# Interface mutations in a minibinder designed against precorrin-2 dehydrogenase

The target was precorrin-2 dehydrogenase from Bacillaceae, an enzyme of siroheme biosynthesis.

Target sequence: MDNLYPVMMKMKGKRVVIVGGGQIALRKAKGLEESGADITIISPNIHKELLQLPNIKWEKKEFEAEDIKEAQLIFAATNIKTVNEYVCQCATESQWINDTSNSENSNFITPAVVRREKFVLSVSTSGASPILAKKIKKELEERYDDHMVEMLEDYERRREKR

Starting 75-residue minibinder: MEELLQRIYDLLRMAEDQEGDDELLEELIEAIQEYIRIAGDYVRSEEFRQYLRRRFGPQHEFLFNEFLEYYEAMQ

Folding the sequences together gives this model.
């Protein structure tokens, strides 16, 4: 099994390309919506909800290798495995690529996340059991509820007074 | 039944890199529950365990444990 290194990525101004315009692409774009990333969707067709997201750039076309040359993060998120494989083949070793249809082609994964504004918990089983990760996420959501927001705001106020 | 089991496996493979995709995981769980409703006690059997191992390989042994857990929760 791969040894995974957990990180929190600062995505403001980073270039993300999502290849695909359907439900999978929509879920990826929604996950990045508040990150400040510059998101480009490459697809011949696009889900209506994707068009409603702020700051999404849609390029209505079939995928071509040039489309990801400047991308820092890439999601191959079509429902056609051979297209996703081609996207991965076009990515360089220095680019981060996630193939939503085949984990073997990915060089990063996304964990289950509990977020209360600045408070973030993430859960990963390194792909061994996504169902377990979901169960643990649910337990953490119940334990660490929206009171965490007020707690962190109070902590920040106390620190600034010092 | 074979098609549903194949769908469960495919959903699991997609979810391995996307542990935060709640909708995908809901589809996976619903498919597991549907299989249990049809297969009943068979999902608890050593025969089913060995079938999963033969079909999907020993590295997917944990899938049998998931079927057991959901079977018990549905009782």
């Amino acid at each position: 099994m791969d040894n995974l290194y957990p990180v929190m990525m600062k995505m403001k101004g980073k270039r993300v390309v999502i290849v695909g315009g359907g439900q999978i692409a929509l879920r990826k774009a929604k996950g990045l919506e508040e990150s400040g990333a510059d998101i480009t969707i490459i697809s011949p067709n696009i889900h209506k909800e994707l068009l409603q997201l702020p700051n999404i750039k849609w390029e209505k076309k079939e995928f071509e290798a040039e489309d990801i040359k400047e991308a820092q993060l890439i999601f191959a998120a079509t429902n056609i495995k051979t297209v996703n494989e081609y996207v991965c083949q076009c990515a360089t070793e220095s680019q981060w690529i996630n193939d939503t249809s085949n984990s073997e082609n990915s060089n990063f994964i996304t964990p289950a996340v509990v977020r209360r504004e600045k408070f973030v918990l993430s859960v990963s089983t390194s792909g061994a059991s996504p169902i377990l990760a979901k169960k643990i996420k649910k337990e953490l959501e119940e334990r660490y509820d929206d009171h965490m927001v007020e707690m962190l705001e109070d902590y920040e106020r106390r620190r600034e007074k010092r | 039944m074979e098609e549903l089991l194949q769908r469960i496996y495919d959903l699991l493979r997609m979810a391995e890199d996307q542990e935060g995709d709640d909708e995908l995981l809901e589809e996976l769980i619903e498919a597991i529950q549907e299989y249990i409703r049809i297969a009943g006690d068979y999902v608890r059997s050593e025969e089913f365990r060995q079938y999963l191992r033969r079909r999907f390989g020993p590295q997917h042994e944990f899938l049998f444990n998931e079927f057991l857990e959901y079977y018990e929760a549905m009782q």

The site centred on two target segments rich in loops, Asn98 to Ala112 and Val123 to Ser129. Beside them lay a nonpolar patch at Pro130 and Ile131, and the basic residues Arg27, Lys28, Lys134, Lys135 and Lys137. The binder met this surface with helices 1, 2 and 4 and the loop joining the first two. All structures and binding outcomes described here were predicted by computer, and none was measured.

## 1. Glutamate 19 to leucine and glutamate 66 to tyrosine

Mutating glutamate 19 to leucine and glutamate 66 to tyrosine made predicted binding far weaker than in the starting design. In the binder's loop, Glu19 had hydrogen-bonded to target Ser124 and Thr125, while Glu66 on helix 4 had engaged target Ser129 and Lys135. The variant could not be placed reliably, so loss of these polar contacts was only a plausible cause.

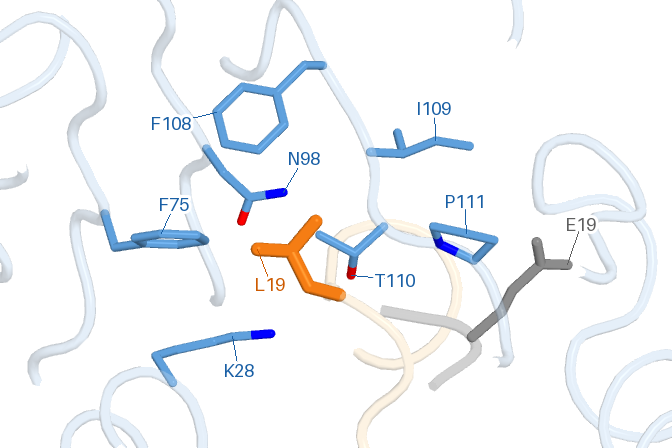
Glutamate 19 (gray) to leucine (orange), overlaid on the earlier pose, with target residues including Thr110 and Pro111 in blue. The close-ups each come from a single predicted structure, whose polar contacts are dashed; the text goes by what most predictions agree on, which may be fewer bonds.

## 2. Aspartate 17 to leucine

Changing aspartate 17 to leucine left predicted affinity about the same. At the end of helix 1, leucine gave up a hydrogen bond to target Ser106 but added packing against Thr100 and Asn102, and the backbone bonds to Thr110 persisted. Gains and losses may have cancelled, and the mutation was not kept.

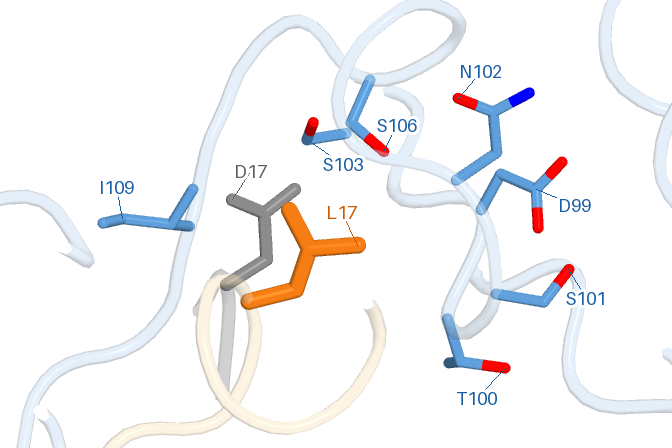
Aspartate 17 to leucine, with target Thr100, Asn102, Ser103 and Ser106.

## 3. Aspartate 17 to serine

The mutation of aspartate 17 to serine came out ahead in the prediction and gave a new running best. Serine traded contacts with target Ser106 and Ile109 for hydrogen bonds to Asn98 and the Asp99 backbone, plus packing against Thr100. Elsewhere, binder Asp10 gained a salt bridge to target Lys81, and binder Met14 reached target Ile24. A small polar side chain may have let helix 1 settle more favorably.

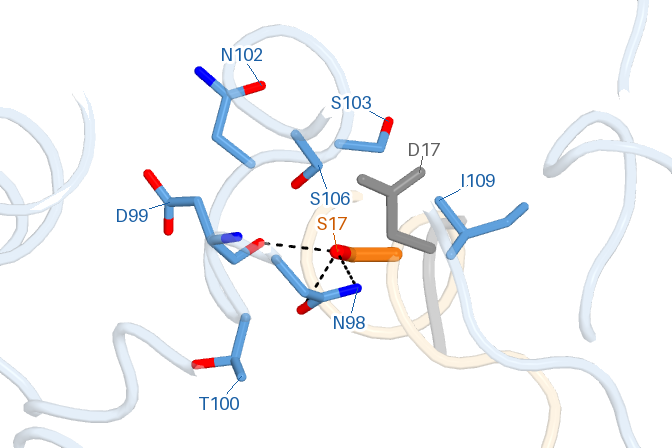
Aspartate 17 to serine, with target Asn98, Asp99, Thr100 and Ser103.

## 4. Aspartate 10 to tryptophan and leucine 24 to tryptophan

Predicted affinity was lower after mutating aspartate 10 to tryptophan and leucine 24 to tryptophan. On helix 1, Trp10 lay against target Asn79 and Ser101 but lacked the salt bridge to Lys81. On helix 2, Leu24 had only grazed target Arg27, and Trp24 found no lasting partner. Either the lost charge pair or the added bulk could have been responsible.

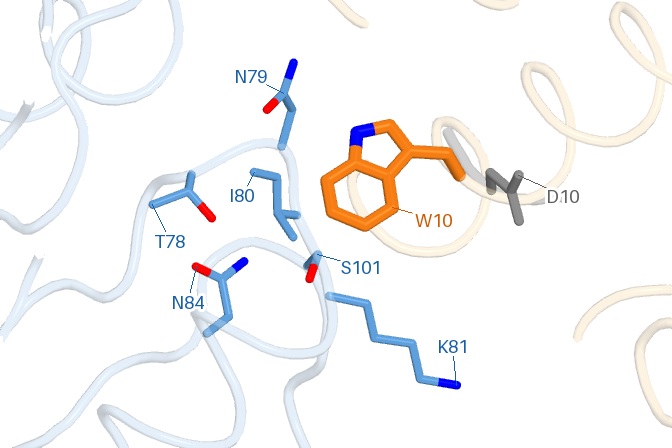
Aspartate 10 to tryptophan, with target Asn79, Lys81 and Ser101.

## 5. Glutamine 18 to asparagine and glutamate 19 to phenylalanine

The modelled interaction got much weaker on changing glutamine 18 to asparagine and glutamate 19 to phenylalanine. Binder Gln18 had hydrogen-bonded to target Lys28 and Thr100, and its neighbor to target Ser124, Thr125 and Gly127. No dependable binding geometry emerged, perhaps because an aromatic ring could not replace the glutamate's hydrogen bonds.

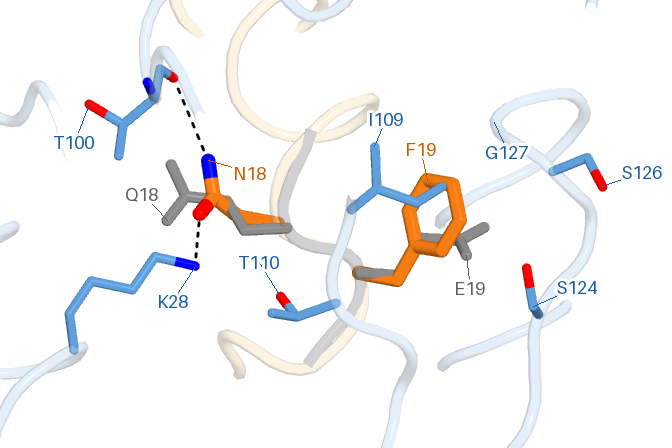
Glutamine 18 to asparagine and glutamate 19 to phenylalanine, with target Lys28, Thr100, Ser124 and Gly127.

## 6. Glutamate 16 to glutamine and leucine 25 to valine

Mutating glutamate 16 to glutamine and leucine 25 to valine made predicted binding stronger, and both joined Ser17 in the running best. On helix 1, Gln16 added a hydrogen bond to the backbone of target Gly127, consistent with an amide donating where a carboxylate cannot. On helix 2, Val25 retained packing against target Pro130 and Lys134 and added Ile131. The two contributions were not separated.

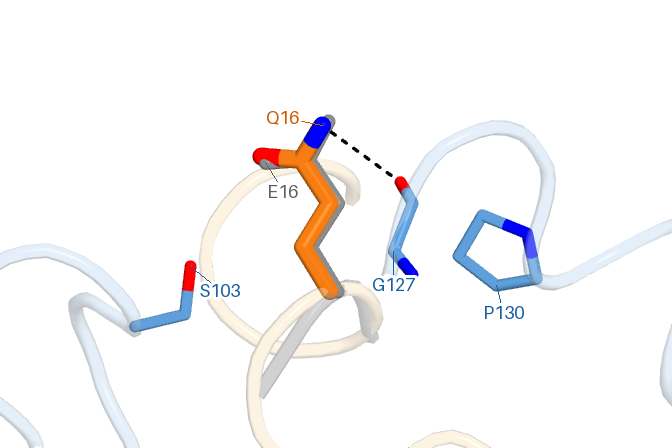
Glutamate 16 to glutamine, with target Ser103, Gly127 and Pro130.

## 7. Alanine 15 to aspartate and leucine 28 to glutamine

The variant combining alanine 15 to aspartate with leucine 28 to glutamine came out far behind in the prediction. Ala15 on helix 1 had rested against target Pro130, and Leu28 on helix 2 against target Ile131. Burying polar groups on this nonpolar patch was probably costly, although the variant's placement was too uncertain to show new contacts.

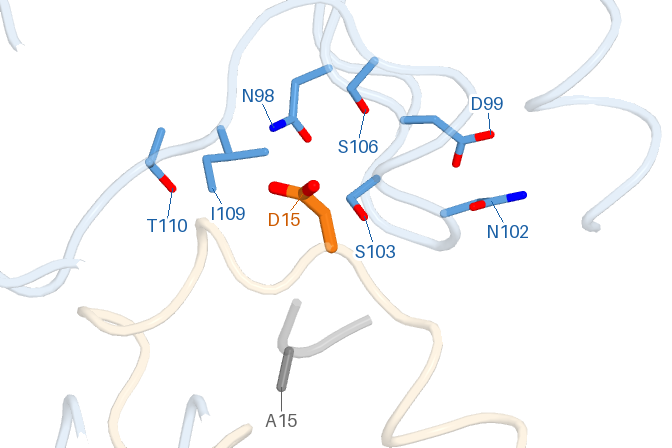
Alanine 15 to aspartate, overlaid on the earlier pose, with target Asn98, Ser103, Ile109 and Thr110.

## 8. Phenylalanine 62 to valine

Predicted binding was essentially unchanged by mutating phenylalanine 62 to valine. The ring on helix 4 had packed against target Ala128, which valine only brushed. That contact therefore seemed to contribute little, and the running best retained phenylalanine.

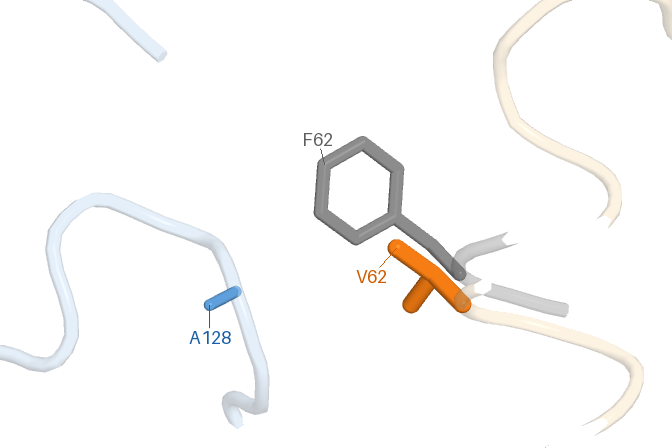
Phenylalanine 62 to valine, with target Ala128.

## 9. Glutamate 19 to methionine

Changing glutamate 19 to methionine lowered predicted affinity. Methionine preserved the backbone hydrogen bond to target Thr110 and packing against Pro111 and Pro130, but lost the hydrogen bonds to Ser124, Thr125 and Gly127. This single mutation suggested that filling the space could not make up for the carboxylate's hydrogen bonding.

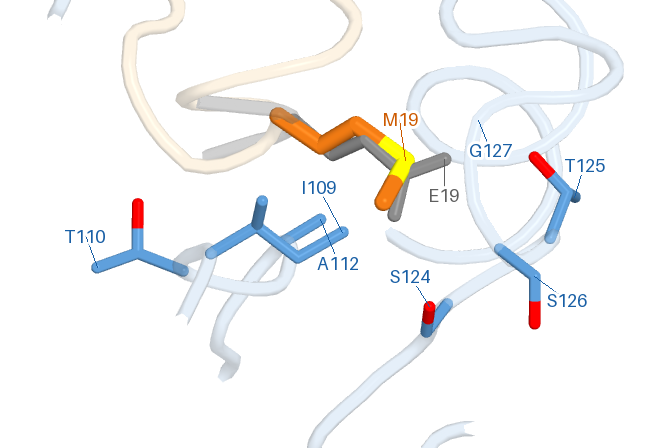
Glutamate 19 to methionine, with target Thr110, Ser124, Thr125 and Gly127.

## 10. Glutamate 19 to methionine and valine 25 to isoleucine

Pairing glutamate 19 to methionine with valine 25 to isoleucine gave weaker predicted binding than the running best. The glutamate's hydrogen bonds were again missing, this time including the backbone bond to target Thr110. Binder Ile25 touched target Lys134 but no longer Pro130 or Ile131. Because methionine alone had already fallen behind, the effect of isoleucine remained unclear.

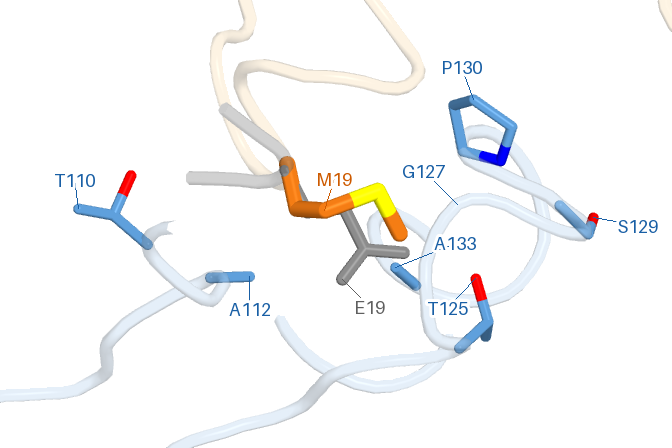
Glutamate 19 to methionine, with target Thr110, Thr125, Gly127 and Pro130.

## 11. Leucine 24 to phenylalanine

With the mutation of leucine 24 to phenylalanine, the modelled interaction got weaker. The new ring reached target Ile24, but binder Met14 lost its contact with that residue, and binder Ser17 lost contacts with target Thr100 and Thr110. Added bulk on helix 2 may thus have disturbed the seating of helix 1.

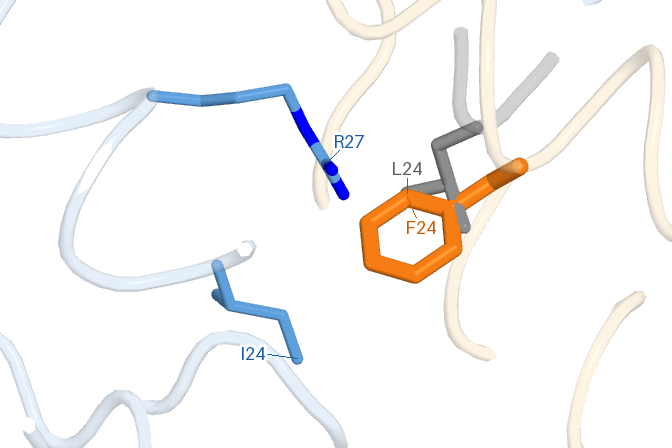
Binder leucine 24 to phenylalanine, with target Ile24 and Arg27.

## 12. Leucine 12 to phenylalanine and tyrosine 70 to valine

Mutating leucine 12 to phenylalanine and tyrosine 70 to valine gave much higher predicted affinity, and both were carried forward. On helix 1, Phe12 packed against target Pro130, as leucine had. On helix 4, Val70 scarcely reached target Ile131, where tyrosine had packed. Aromatic rings often stack well on proline, but the contacts did not explain so large a gain, and neither mutation was tested alone.

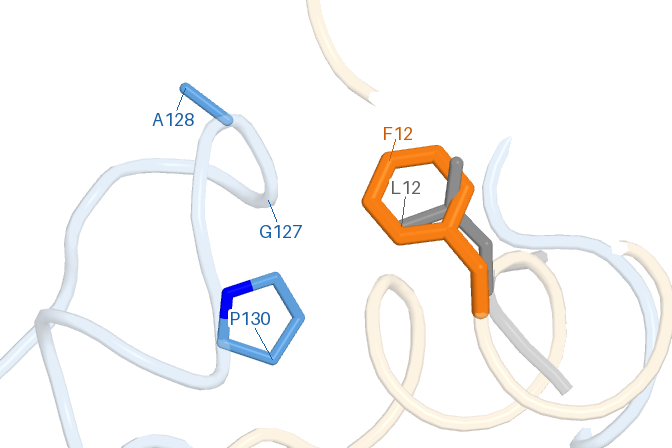
Leucine 12 to phenylalanine, with target Gly127, Ala128 and Pro130.

## 13. Glutamine 18 to asparagine

The change of glutamine 18 to asparagine came out about level with the running best in the prediction and was not kept. The shorter amide still hydrogen-bonded to target Lys28 but lost its contacts with Thr100, which appeared dispensable. This tolerance pointed to Phe19 as the likelier liability in variant 5, although the surrounding binder sequence differed.

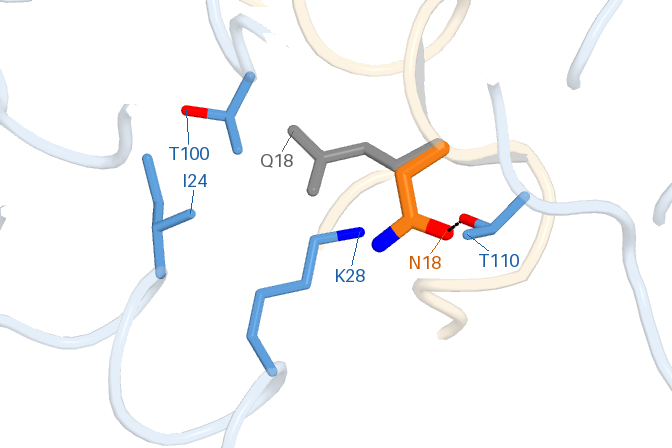
Glutamine 18 to asparagine, with target Lys28, Thr100 and Thr110.

## 14. Glutamate 19 to serine and aspartate 21 to glutamate

After mutation of glutamate 19 to serine and aspartate 21 to glutamate, predicted affinity was lower. Serine hydrogen-bonded to the target backbone at Thr110 and Ala112 but no longer reached Ser124, Thr125 or Gly127. In the same binder loop, Glu21 kept the salt bridge to target Arg27 and added one to Lys28. The extra charge pair apparently did not offset the losses.

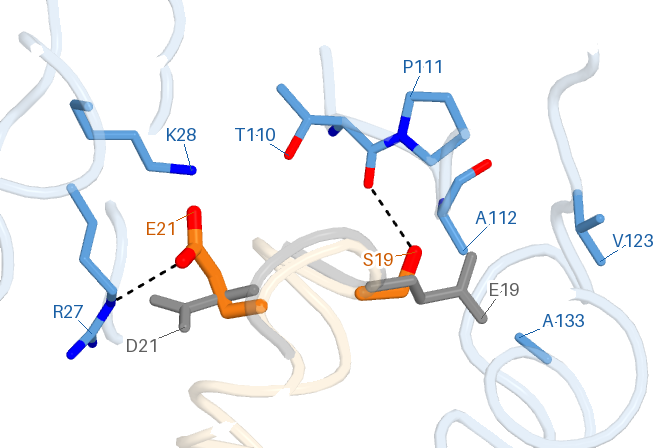
Glutamate 19 to serine and aspartate 21 to glutamate, with target Arg27, Lys28, Thr110 and Ala112.

## 15. Phenylalanine 12 to histidine and serine 17 to asparagine

Changing phenylalanine 12 to histidine and serine 17 to asparagine weakened the modelled interaction. The smaller, more polar ring made only marginal contact with target Ala128 and Pro130. Asparagine kept hydrogen bonds to target Asn98 and Asp99 and added one to Ser106, but lost packing against Thr100. Poorer packing at either position could have accounted for the result.

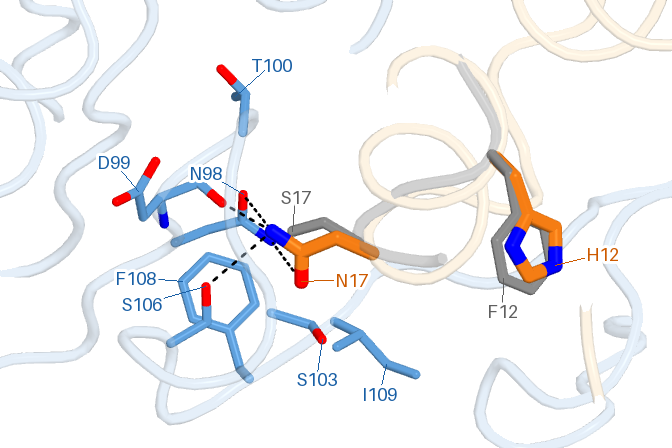
Serine 17 to asparagine and phenylalanine 12 to histidine, with target Asn98, Asp99, Thr100 and Ser106.

## 16. Glutamine 18 to tyrosine and glutamate 66 to glutamine

The combination of glutamine 18 to tyrosine and glutamate 66 to glutamine came out behind in the prediction. Tyrosine lay against target Lys28 and Thr110, without the former hydrogen bonds to Lys28 and Thr100. Binder Gln66 still bonded to target Ser129 but exchanged a bond to the Ile131 backbone for one to Ala128. The lost hydrogen bonds or the removal of negative charge near target lysines may have mattered.

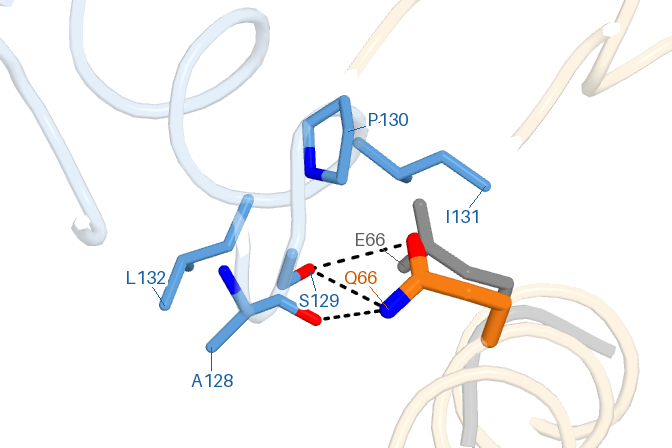
Glutamate 66 to glutamine, with target Ala128, Ser129 and Ile131.

## The best design and what the predictions favored

Variant 12 was the best overall, with far stronger predicted binding than the start. It carried leucine 12 to phenylalanine, glutamate 16 to glutamine, aspartate 17 to serine, leucine 25 to valine and tyrosine 70 to valine.

Final sequence: MEELLQRIYDLFRMAQSQEGDDELVEELIEAIQEYIRIAGDYVRSEEFRQYLRRRFGPQHEFLFNEFLEVYEAMQ

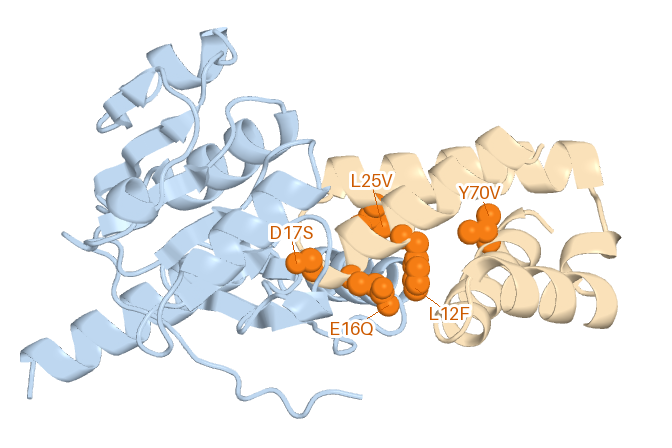
The final complex, with the target in pale blue, the binder in pale orange and side chains that differ from the start as orange spheres.

The predictions favored a binder that met the target's loops with hydrogen bonds. Glutamate at position 19 appeared central, reaching target Ser124, Thr125 and Gly127, and every variant that replaced it fell behind. Serine was preferred at 17, and either amide served at 18.

Around target Pro130 and Ile131, the favored binder offered nonpolar Phe12, Ala15, Val25 and Leu28, with Gln16 bonding alongside. Phe12 was supported together with Val70, and Gln16 together with Val25. Acidic binder residues at 10, 21, 22, 23 and 69 paired with the surrounding target lysines and arginine, while binder Glu66 hydrogen-bonded to target Ser129.

The predictions argued against nonpolar or short side chains at binder position 19 and bulky aromatics at 24. On the evidence of paired mutations only, they also disfavored polar residues facing the nonpolar patch and removal of the acids at 10 and 66.